The target is an ARF-like 2-binding protein from Campylobacterales, or possibly one domain of it. Its site is a helical surface where a phenylalanine, a leucine and a glycine lie among mostly acidic and polar side chains.

Target sequence: MSEQLITEEFLDTYEGEVLFLSQDLEELVEEIQEGDFTQESLELLNQKILDVSDVFLSSRYTQHVSPIFKEFADMLALMKCEDFKKLDDALEYLCEIVSDINTYINQYFVERSFTDVYLFQDSLKNSIDFLQRSYTCELDGKSEDDGSMVLFLND

Starting minibinder, 63 residues: GEEKEEIEFLIFLFKFELKILPKLTKRLLKNSKGKERKFFYKIYKKIYFYIKKKLKKAEEKLQ

In silico complex, binder last:
């Protein structure tokens, strides 16, 4: 009973901040998809993901999901937007992950469609791992993507 | 004397404003377009976080 009251107060406290974060994330994704992706865009995206991490860190009932957002932000901090100009697949994955995070925070804080804060943690982590592999492999491999689909032969 | 009651009233007003302002912003975004939308969004966002900062300071004064 008291845990449920504390959770509602936490959601009420941060709903407004989440609405603004969500709008900022949505506009960043739109700018990136329209080709207006700069290093400043990447740095701002990184900061917004850190802000999401900080929101979840603010409650002992949600703090344990915060590391996945911190991990994503740390990964973003190592990336360069110029690399994404050659990596269309990785850029698409980046936008999908940000859109999924945006959906998740809206469903949890605003719509309150679910109460299990961990519901999508594994899905998000898998997506982040895919982005990291896509980004790393394309840079290391100097991939000559001539239509070869050898990815399936490795695993 | 009555300064604590005045601070408690301000806290009530700030909490009320923080509750409704994001909903008003969402309605504004639905009904606005282009540069007007971005301009008003930035203003309402600044007001929201300014009030949130004032609320935190007011609550600290009641400790």
């Amino acid at each position: 009973m008291s845990e449920q009251l504390i959770t509602e107060e936490f959601l009420d406290t941060y709903e407004g901040e989440v609405l603004f974060l969500s709008q900022d994330l949505e506009e960043l994704v739109e700018e990136i998809q329209e080709g207006d992706f700069t290093q400043e865009s990447l740095e701002l995206l990184n900061q917004k993901i850190l802000d999401v991490s900080d929101v979840f860190l603010s409650s002992r009932y949600t703090q344990h999901v915060s590391p996945i957002f911190k991990e994503f932000a740390d990964m973003l901090a190592l990336m360069k937007c110029e690399d994404f100009k050659k990596l269309d697949d990785a850029l698409e994955y980046l936008c999908e992950i940000v859109s999924d995070i945006n959906t998740y925070i809206n469903q949890y804080f605003v719509e309150r469609s679910f109460t299990d804060v961990y519901l999508f943690q594994d899905s998000l982590k898998n997506s982040i791992d895919f982005l990291q592999r896509s980004y790393t492999c394309e840079l290391d491999g100097k991939s000559e993507d001539d239509g070869s689909m050898v990815l399936f032969l490795n695993d | 004397g009555e300064e604590k009651e005045e601070i408690e009233f301000l806290i009530f007003l700030f909490k009320f404003e923080l509750k409704i302002l994001p909903k008003l912003t969402k309605r504004l975004l639905k009904n606005s377009k282009g540069k007007e939308r971005k301009f008003f969004y930035k203003i309402y966002k600044k007001i929201y976080f300014y009030i949130k900062k004032k609320l935190k300071k007011a609550e600290e004064k009641l400790q």

From helix 1 of the binder, Pro22, Thr25, Lys26 and Leu29 meet target Gly16, Phe20, Leu19 and Gln23, respectively. From helix 2, Tyr41, Lys45, Tyr48 and Phe49 gather around target Phe20, while Lys45 and Lys52 pair with target Asp24 and Glu17. All structures and binding effects here are computational predictions, with no experimental measurements behind them.

Every edit is to the binder. Each variant is built on and compared with the running best, initially the starting design, and its edits carry forward only where stated.

## Variant 1: position 49

Phe49 to Lys replaces a helix 2 ring that rests on target Glu17 and Phe20. The variant ranks lower. It has no reliable pose, which suggests that a positive charge near target Glu17 cannot replace the aromatic packing.

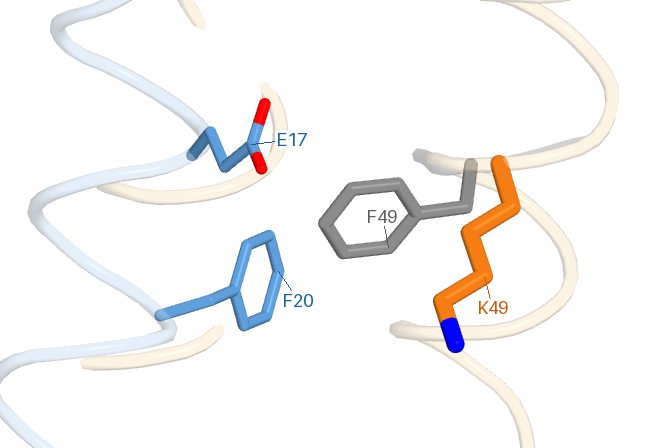
Phe49 to Lys beside target Glu17 and Phe20, with the old side chain gray, the new one orange and target residues blue. Throughout, dashed lines are the polar contacts of just the one model drawn; the description keeps to bonds found in a majority of the models.

## Variant 2: positions 23, 29 and 49

Lys23 to Met, Leu29 to Gln and Phe49 to Val come together. Lys23 has no stable partner, Leu29 touches target Gln23, and Phe49 meets target Glu17 and Phe20. Predicted affinity is lower, and the binder's placement is uncertain. Lost hydrophobic packing is a plausible cause, though no edit is isolated.

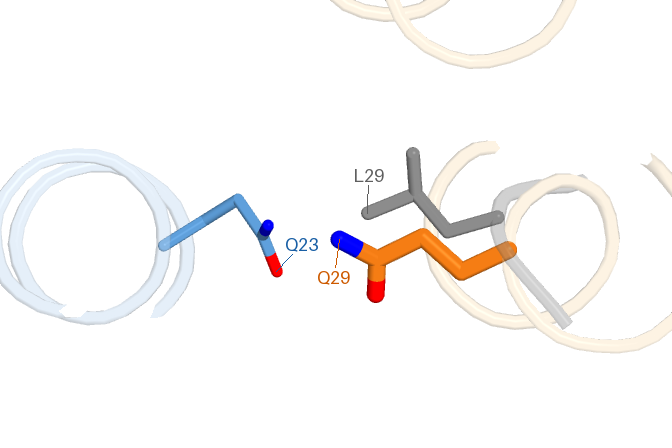
Leu29 to Gln near target Gln23, overlaid on the earlier design's pose.

## Variant 3: positions 17, 36 and 44

Glu17 to Gln and Glu36 to Ile change binder residues with no lasting target contact, while Tyr44 to Phe alters a ring that grazes target Phe20. This variant ranks higher and becomes the running best, carrying all three edits forward. The contacts are unchanged and do not explain the gain, although shedding two negative charges may suit an acidic target.

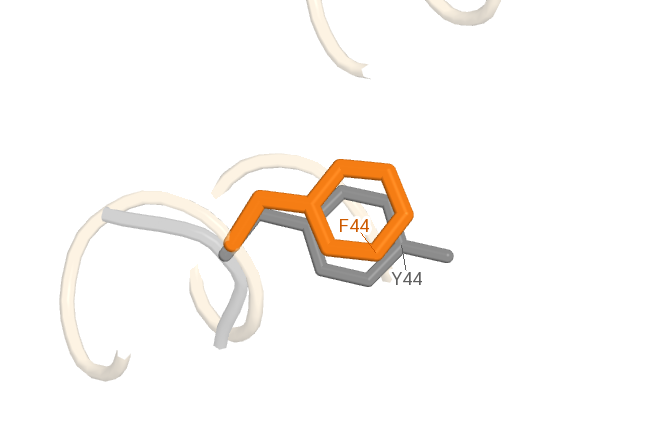
Tyr44 to Phe, with no target residue close enough to draw.

## Variant 4: position 9

Phe9 to Glu puts an acid at a helix 1 position outside the interface. The ranking is essentially unchanged. The glutamate finds no partner on the target either.

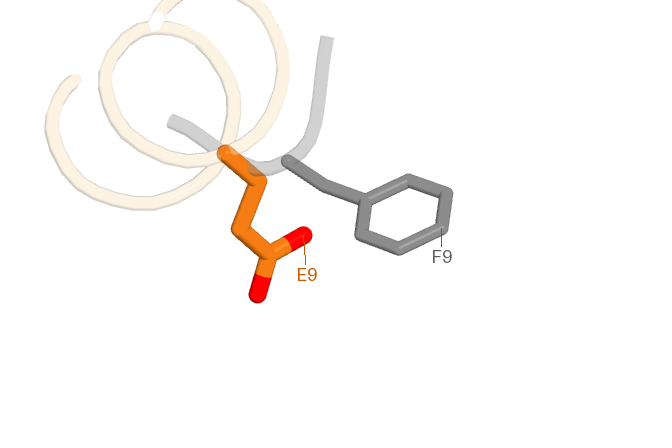
Phe9 to Glu, with no target residue within drawing range.

## Variant 5: positions 29, 44 and 48

The edits are Leu29 to Gln, Phe44 to Val and Tyr48 to Ile. Leu29 meets target Gln23, and Phe44 brushes target Phe20. Tyr48 lies across target Gly16, Glu17 and Phe20 and hydrogen-bonds to that glutamate's backbone. Predicted affinity is far lower, with no dependable pose. Removing two rings near target Phe20 probably costs packing, but the edits' effects cannot be separated.

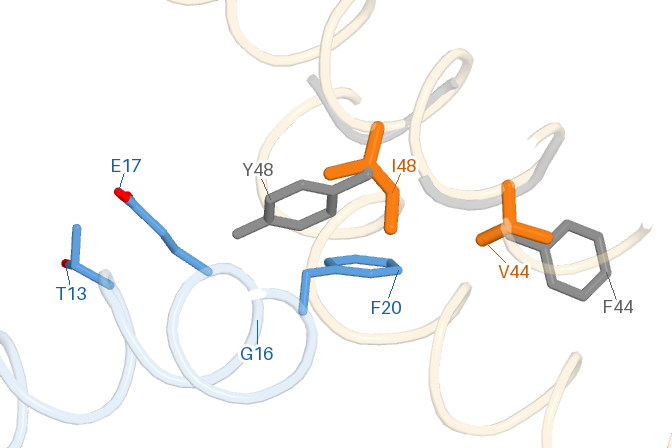
Tyr48 to Ile and Phe44 to Val, overlaid on the earlier pose beside target Thr13, Gly16, Glu17 and Phe20.

## Variant 6: positions 45, 48 and 52

Lys45 to Pro, Tyr48 to Gln and Lys52 to Glu all fall on helix 2. Lys45 touches target Phe20 and pairs with target Asp24, close to target Lys48. Tyr48 covers the patch around target Gly16, and Lys52 pairs with target Glu17. The variant ranks far lower and cannot be placed reliably. Each edit could contribute: proline disrupts helices, glutamine lacks a ring, and glutamate would face another acid.

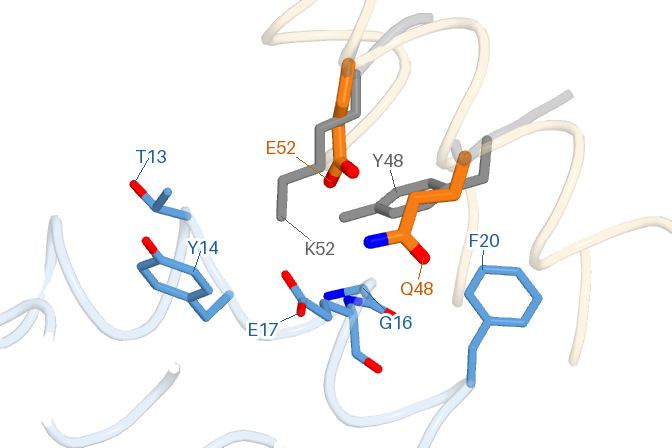
Tyr48 to Gln and Lys52 to Glu, overlaid on the earlier pose beside target Thr13, Tyr14, Gly16, Glu17 and Phe20.

## Variant 7: positions 13, 41 and 52

Leu13 to Glu, outside the interface, accompanies Tyr41 to Leu and Lys52 to Arg. Tyr41 lies against target Phe20 and Gln23 and hydrogen-bonds to target Asp24 and the Phe20 backbone, while Lys52 pairs with target Glu17. The result ranks lower.

In a shifted pose, Leu41 keeps the packing without the hydrogen bonds, and Arg52 keeps the salt bridge and reaches target Tyr14. Binder Pro22 gains target Leu19 and Phe20, and binder Lys23 pairs with target Glu15, but binder Phe49 leaves target Phe20. The lost contacts or the added negative charge may outweigh the gains.

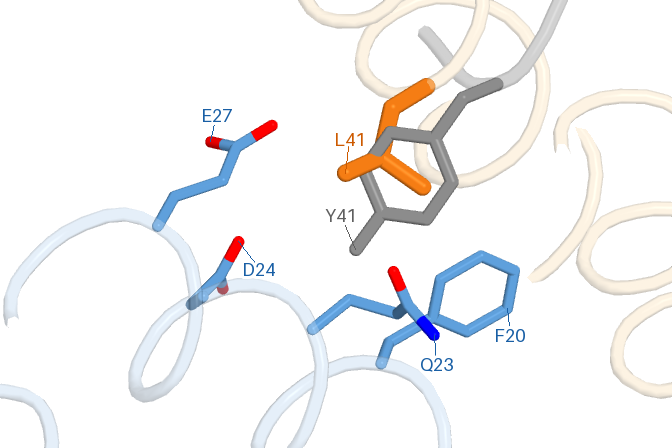
Tyr41 to Leu among target Phe20, Gln23, Asp24 and Glu27.

## Variant 8: position 48

Tyr48 to His changes only the ring covering target Gly16, Glu17 and Phe20. Predicted affinity is much lower, and no clear pose emerges. Glycine leaves a flat patch on a helix, which the smaller, more polar histidine probably covers less well than tyrosine.

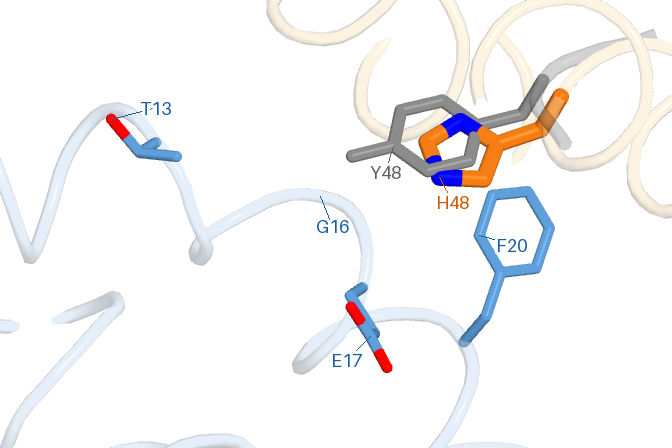
Tyr48 to His beside target Thr13, Gly16, Glu17 and Phe20.

## Variant 9: positions 27, 41 and 52

Arg27 to Leu, at a position without target contact, joins Tyr41 to Leu and Lys52 to Arg. Tyr41 engages target Phe20, Gln23 and Asp24, and Lys52 engages target Glu17. The variant ranks about level with the running best.

Leu41 retains only target Gln23, and Arg52 preserves the salt bridge. New contacts may compensate: binder Pro22 with target Glu15, binder Phe44 with target Phe20, and binder Tyr48 with the backbone of target Thr13.

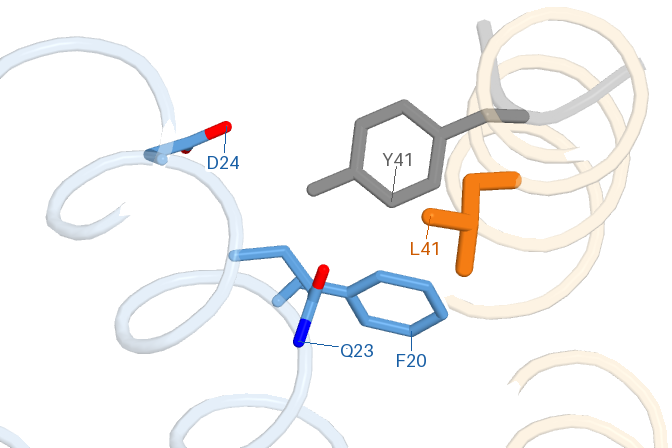
Tyr41 to Leu beside target Phe20, Gln23 and Asp24.

## Variant 10: positions 29, 41 and 52

Leu29 to Met, Tyr41 to Ala and Lys52 to Arg alter both residues touching target Gln23, along with the salt bridge to target Glu17. This combination ranks far lower, leaving the pose unresolved. Alanine's inability to fill the tyrosine's space may matter, but methionine could share the blame.

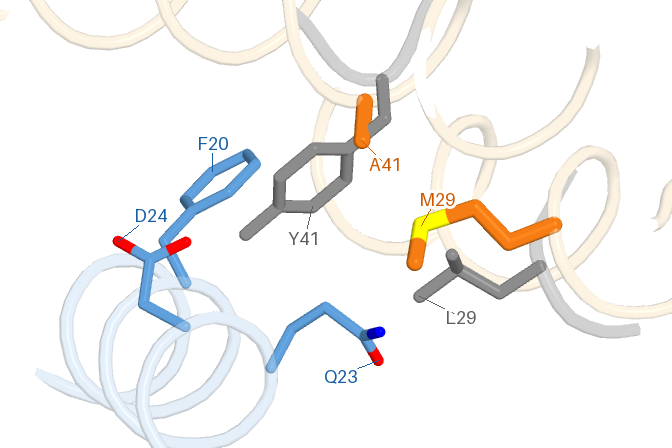
Tyr41 to Ala and Leu29 to Met, overlaid on the earlier pose beside target Phe20, Gln23 and Asp24.

## Variant 11: positions 29, 41 and 44

Leu29 to Asn and Tyr41 to Gly change the same two neighbours of target Gln23, and Phe44 to Tyr restores a hydroxyl to the ring skimming target Phe20. Predicted affinity is lower.

Asn29 and Gly41 only graze the target, and binder Tyr48 loses its backbone hydrogen bond. Tyr44 settles against target Phe20, while binder Arg37 and Lys38 pair with target Glu26 and Glu30. These gains may partly cushion the lost packing.

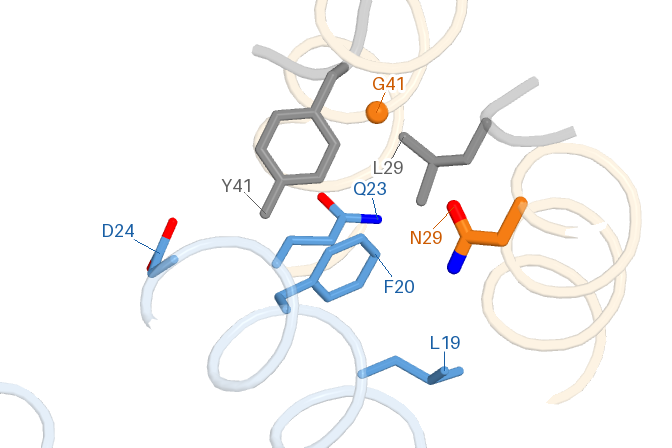
Tyr41 to Gly and Leu29 to Asn near target Leu19, Phe20, Gln23 and Asp24.

## Variant 12: positions 8, 41 and 52

Glu8 to Leu, off the interface, comes with Tyr41 to Leu and Lys52 to Arg, replacing partners of target Phe20, Gln23, Asp24 and Glu17. The variant ranks lower.

Leu41 packs without hydrogen bonds, and Arg52 holds the salt bridge. As in variant 7, binder Pro22 and Lys23 gain contacts while Phe49 loses target Phe20. That rearrangement or the differing third edit may separate both from variant 9.

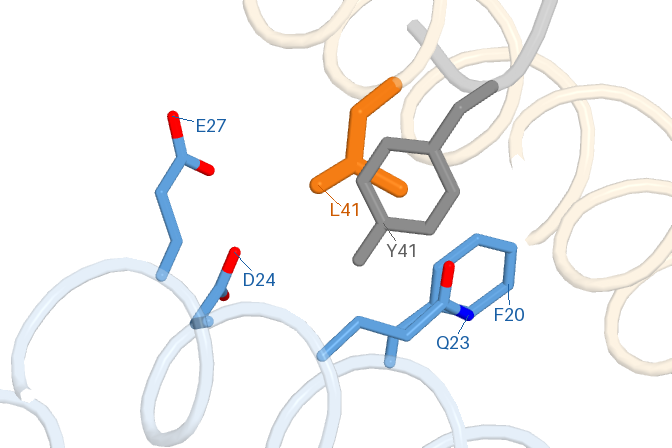
Tyr41 to Leu with target Phe20, Gln23, Asp24 and Glu27.

## Variant 13: position 49

Phe49 to His puts a more polar ring where phenylalanine meets target Glu17 and Phe20. Predicted affinity comes out lower. His49 makes no lasting contact, although binder Pro22 and Lys23 gain some. Together with the lysine result, this points to a preference for a hydrophobic ring here.

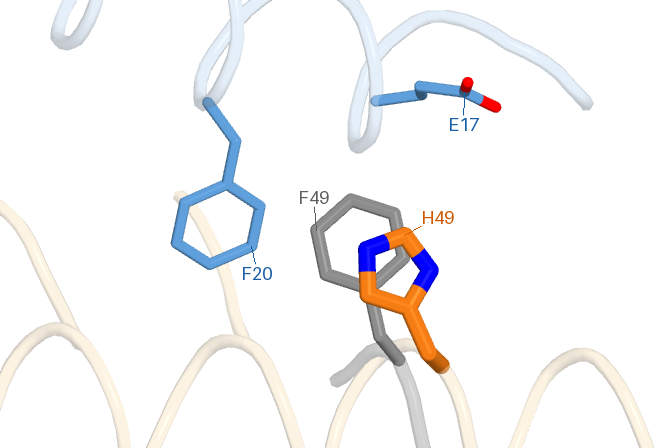
Phe49 to His beside target Glu17 and Phe20.

## Variant 14: position 41

Tyr41 to Lys exchanges the ring contacting target Phe20, Gln23 and Asp24 for a flexible cation. The ranking hardly moves.

The pose shifts, with Lys41 lying against target Phe20 and forming salt bridges to target Asp24 and Glu27. Binder Pro22 gains contacts as Phe49 loses target Phe20. Charge pairing plausibly offsets the missing tyrosine hydrogen bonds.

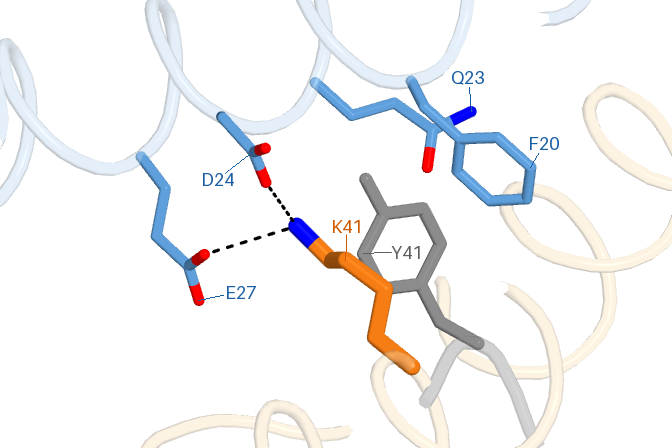
Tyr41 to Lys among target Phe20, Gln23, Asp24 and Glu27.

## Variant 15: position 29

Leu29 to Arg lengthens and charges the side chain resting on target Gln23. Predicted affinity stays about the same.

Arg29 forms salt bridges with target Glu26, Glu27 and Glu30, and binder Pro22 and Thr25 add contacts, but Phe49 again leaves target Phe20. Exposed salt bridges may do little more than repay the cost of displacing water.

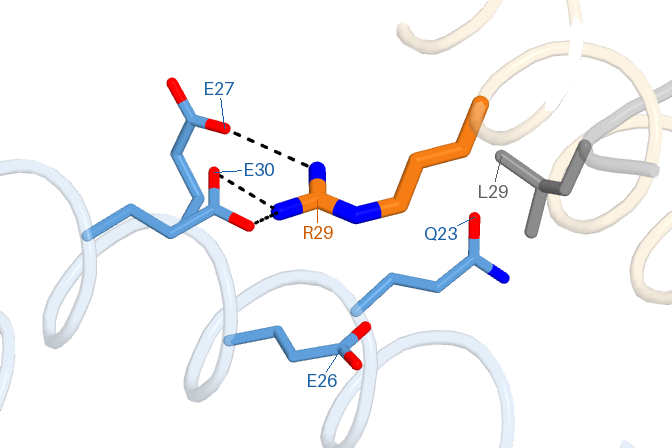
Leu29 to Arg near target Gln23, Glu26, Glu27 and Glu30.

## Variant 16: positions 22, 25 and 41

Pro22 to Leu, Thr25 to Phe and Tyr41 to Leu span both helices. In the running best, Pro22 touches target Gly16, Thr25 touches target Leu19 and Phe20, and Tyr41 engages target Phe20, Gln23 and Asp24. The two designs rank about equally.

Leu22 adds target Glu15, Phe25 keeps the same partners, and binder Lys38 pairs with target Glu27. Leu41 holds only target Gln23, and binder Tyr48 loses its backbone hydrogen bond, so gains and losses may cancel.

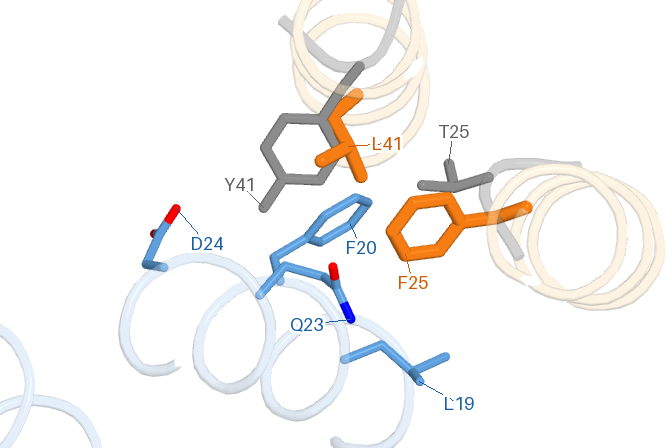
Tyr41 to Leu and Thr25 to Phe beside target Leu19, Phe20, Gln23 and Asp24.

## Variant 17: position 22

Pro22 to Ile changes only the helix 1 residue facing target Gly16. The variant ranks far higher and becomes the running best.

Ile22 covers target Glu15 and Gly16, while binder Tyr48 gives up its hydrogen bond to the target Glu17 backbone. A branched hydrophobic side chain probably fits this shallow patch, and removing proline may steady the helix. Leucine reaches the same residues in variant 16, where the accompanying edits may mask a benefit.

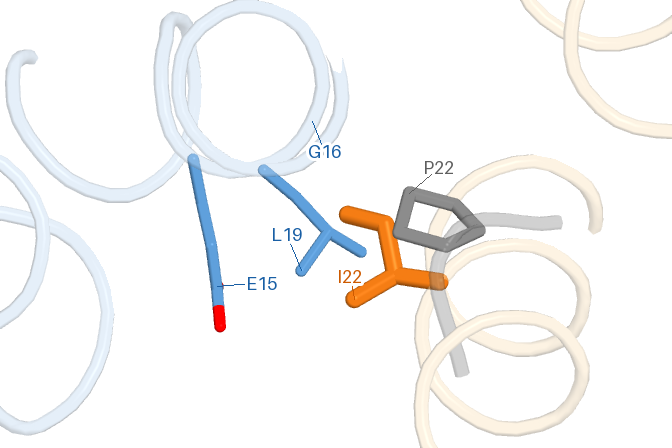
Pro22 to Ile beside target Glu15, Gly16 and Leu19.

## Variant 18: position 60

Glu60 to Ala removes a helix 2 acid that has no stable target contact. Predicted affinity is effectively unchanged. Alanine also stays off the target, and the result suggests that removing negative charge does not help everywhere.

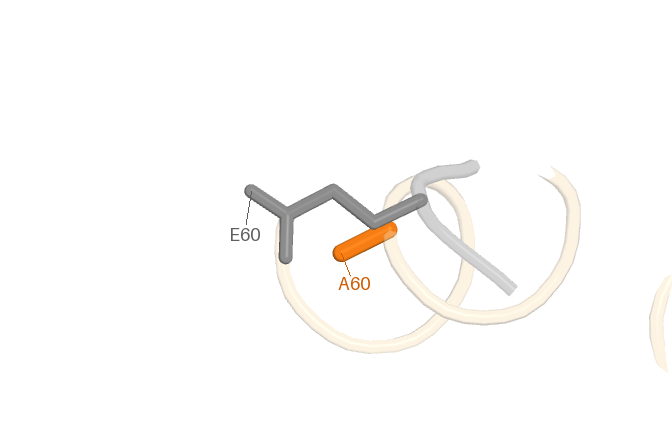
Glu60 to Ala, with no target residue near enough to show.

## The overall best and what the target wants

Variant 17 is the overall best. It carries Glu17 to Gln, Pro22 to Ile, Glu36 to Ile and Tyr44 to Phe, ranks far higher than the start, and has a confidently predicted interface.

Final sequence: GEEKEEIEFLIFLFKFQLKILIKLTKRLLKNSKGKIRKFFYKIFKKIYFYIKKKLKKAEEKLQ

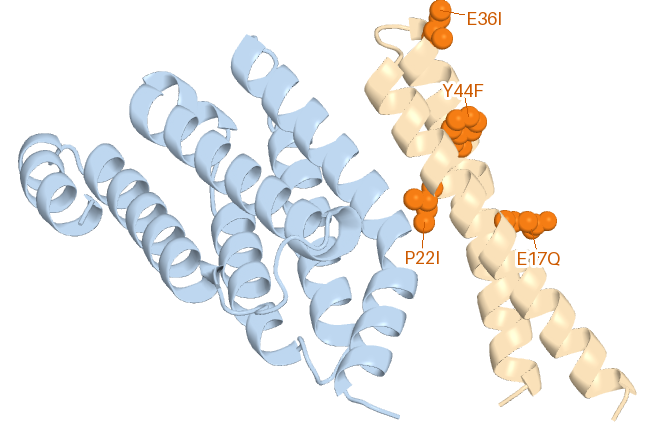
The final complex, with the target pale blue, the binder pale orange and side chains that differ from the start as orange spheres.

The predictions favor a binder that covers target Gly16 and surrounds target Phe20 with nonpolar surface. Single edits support isoleucine at binder position 22, tyrosine at 48 and phenylalanine at 49. At 48, the ring's packing appears to matter more than its hydrogen bond, which the best design lacks. Position 41 seems to need a long or bulky side chain, preferably with a polar tip for target Asp24: lysine matches tyrosine, while variants with leucine at best draw level. Position 29 accepts leucine or arginine.

Around this core, binder Thr25 meets target Leu19 and Phe20, binder Lys26 and Lys45 pair with target Glu15 and Asp24, and binder Lys52 now hydrogen-bonds to the backbone of target Thr13. None of these four is tested alone.

The predictions disfavor proline at 22, histidine at 48, and histidine or lysine at 49. With less certainty, because the edits come in groups, they also disfavor alanine or glycine at 41, amide side chains at 29, proline at 45 and an acid at 52. Extra salt bridges along the acidic rim bring no predicted gain by themselves, so packing around target Gly16 and Phe20 takes priority.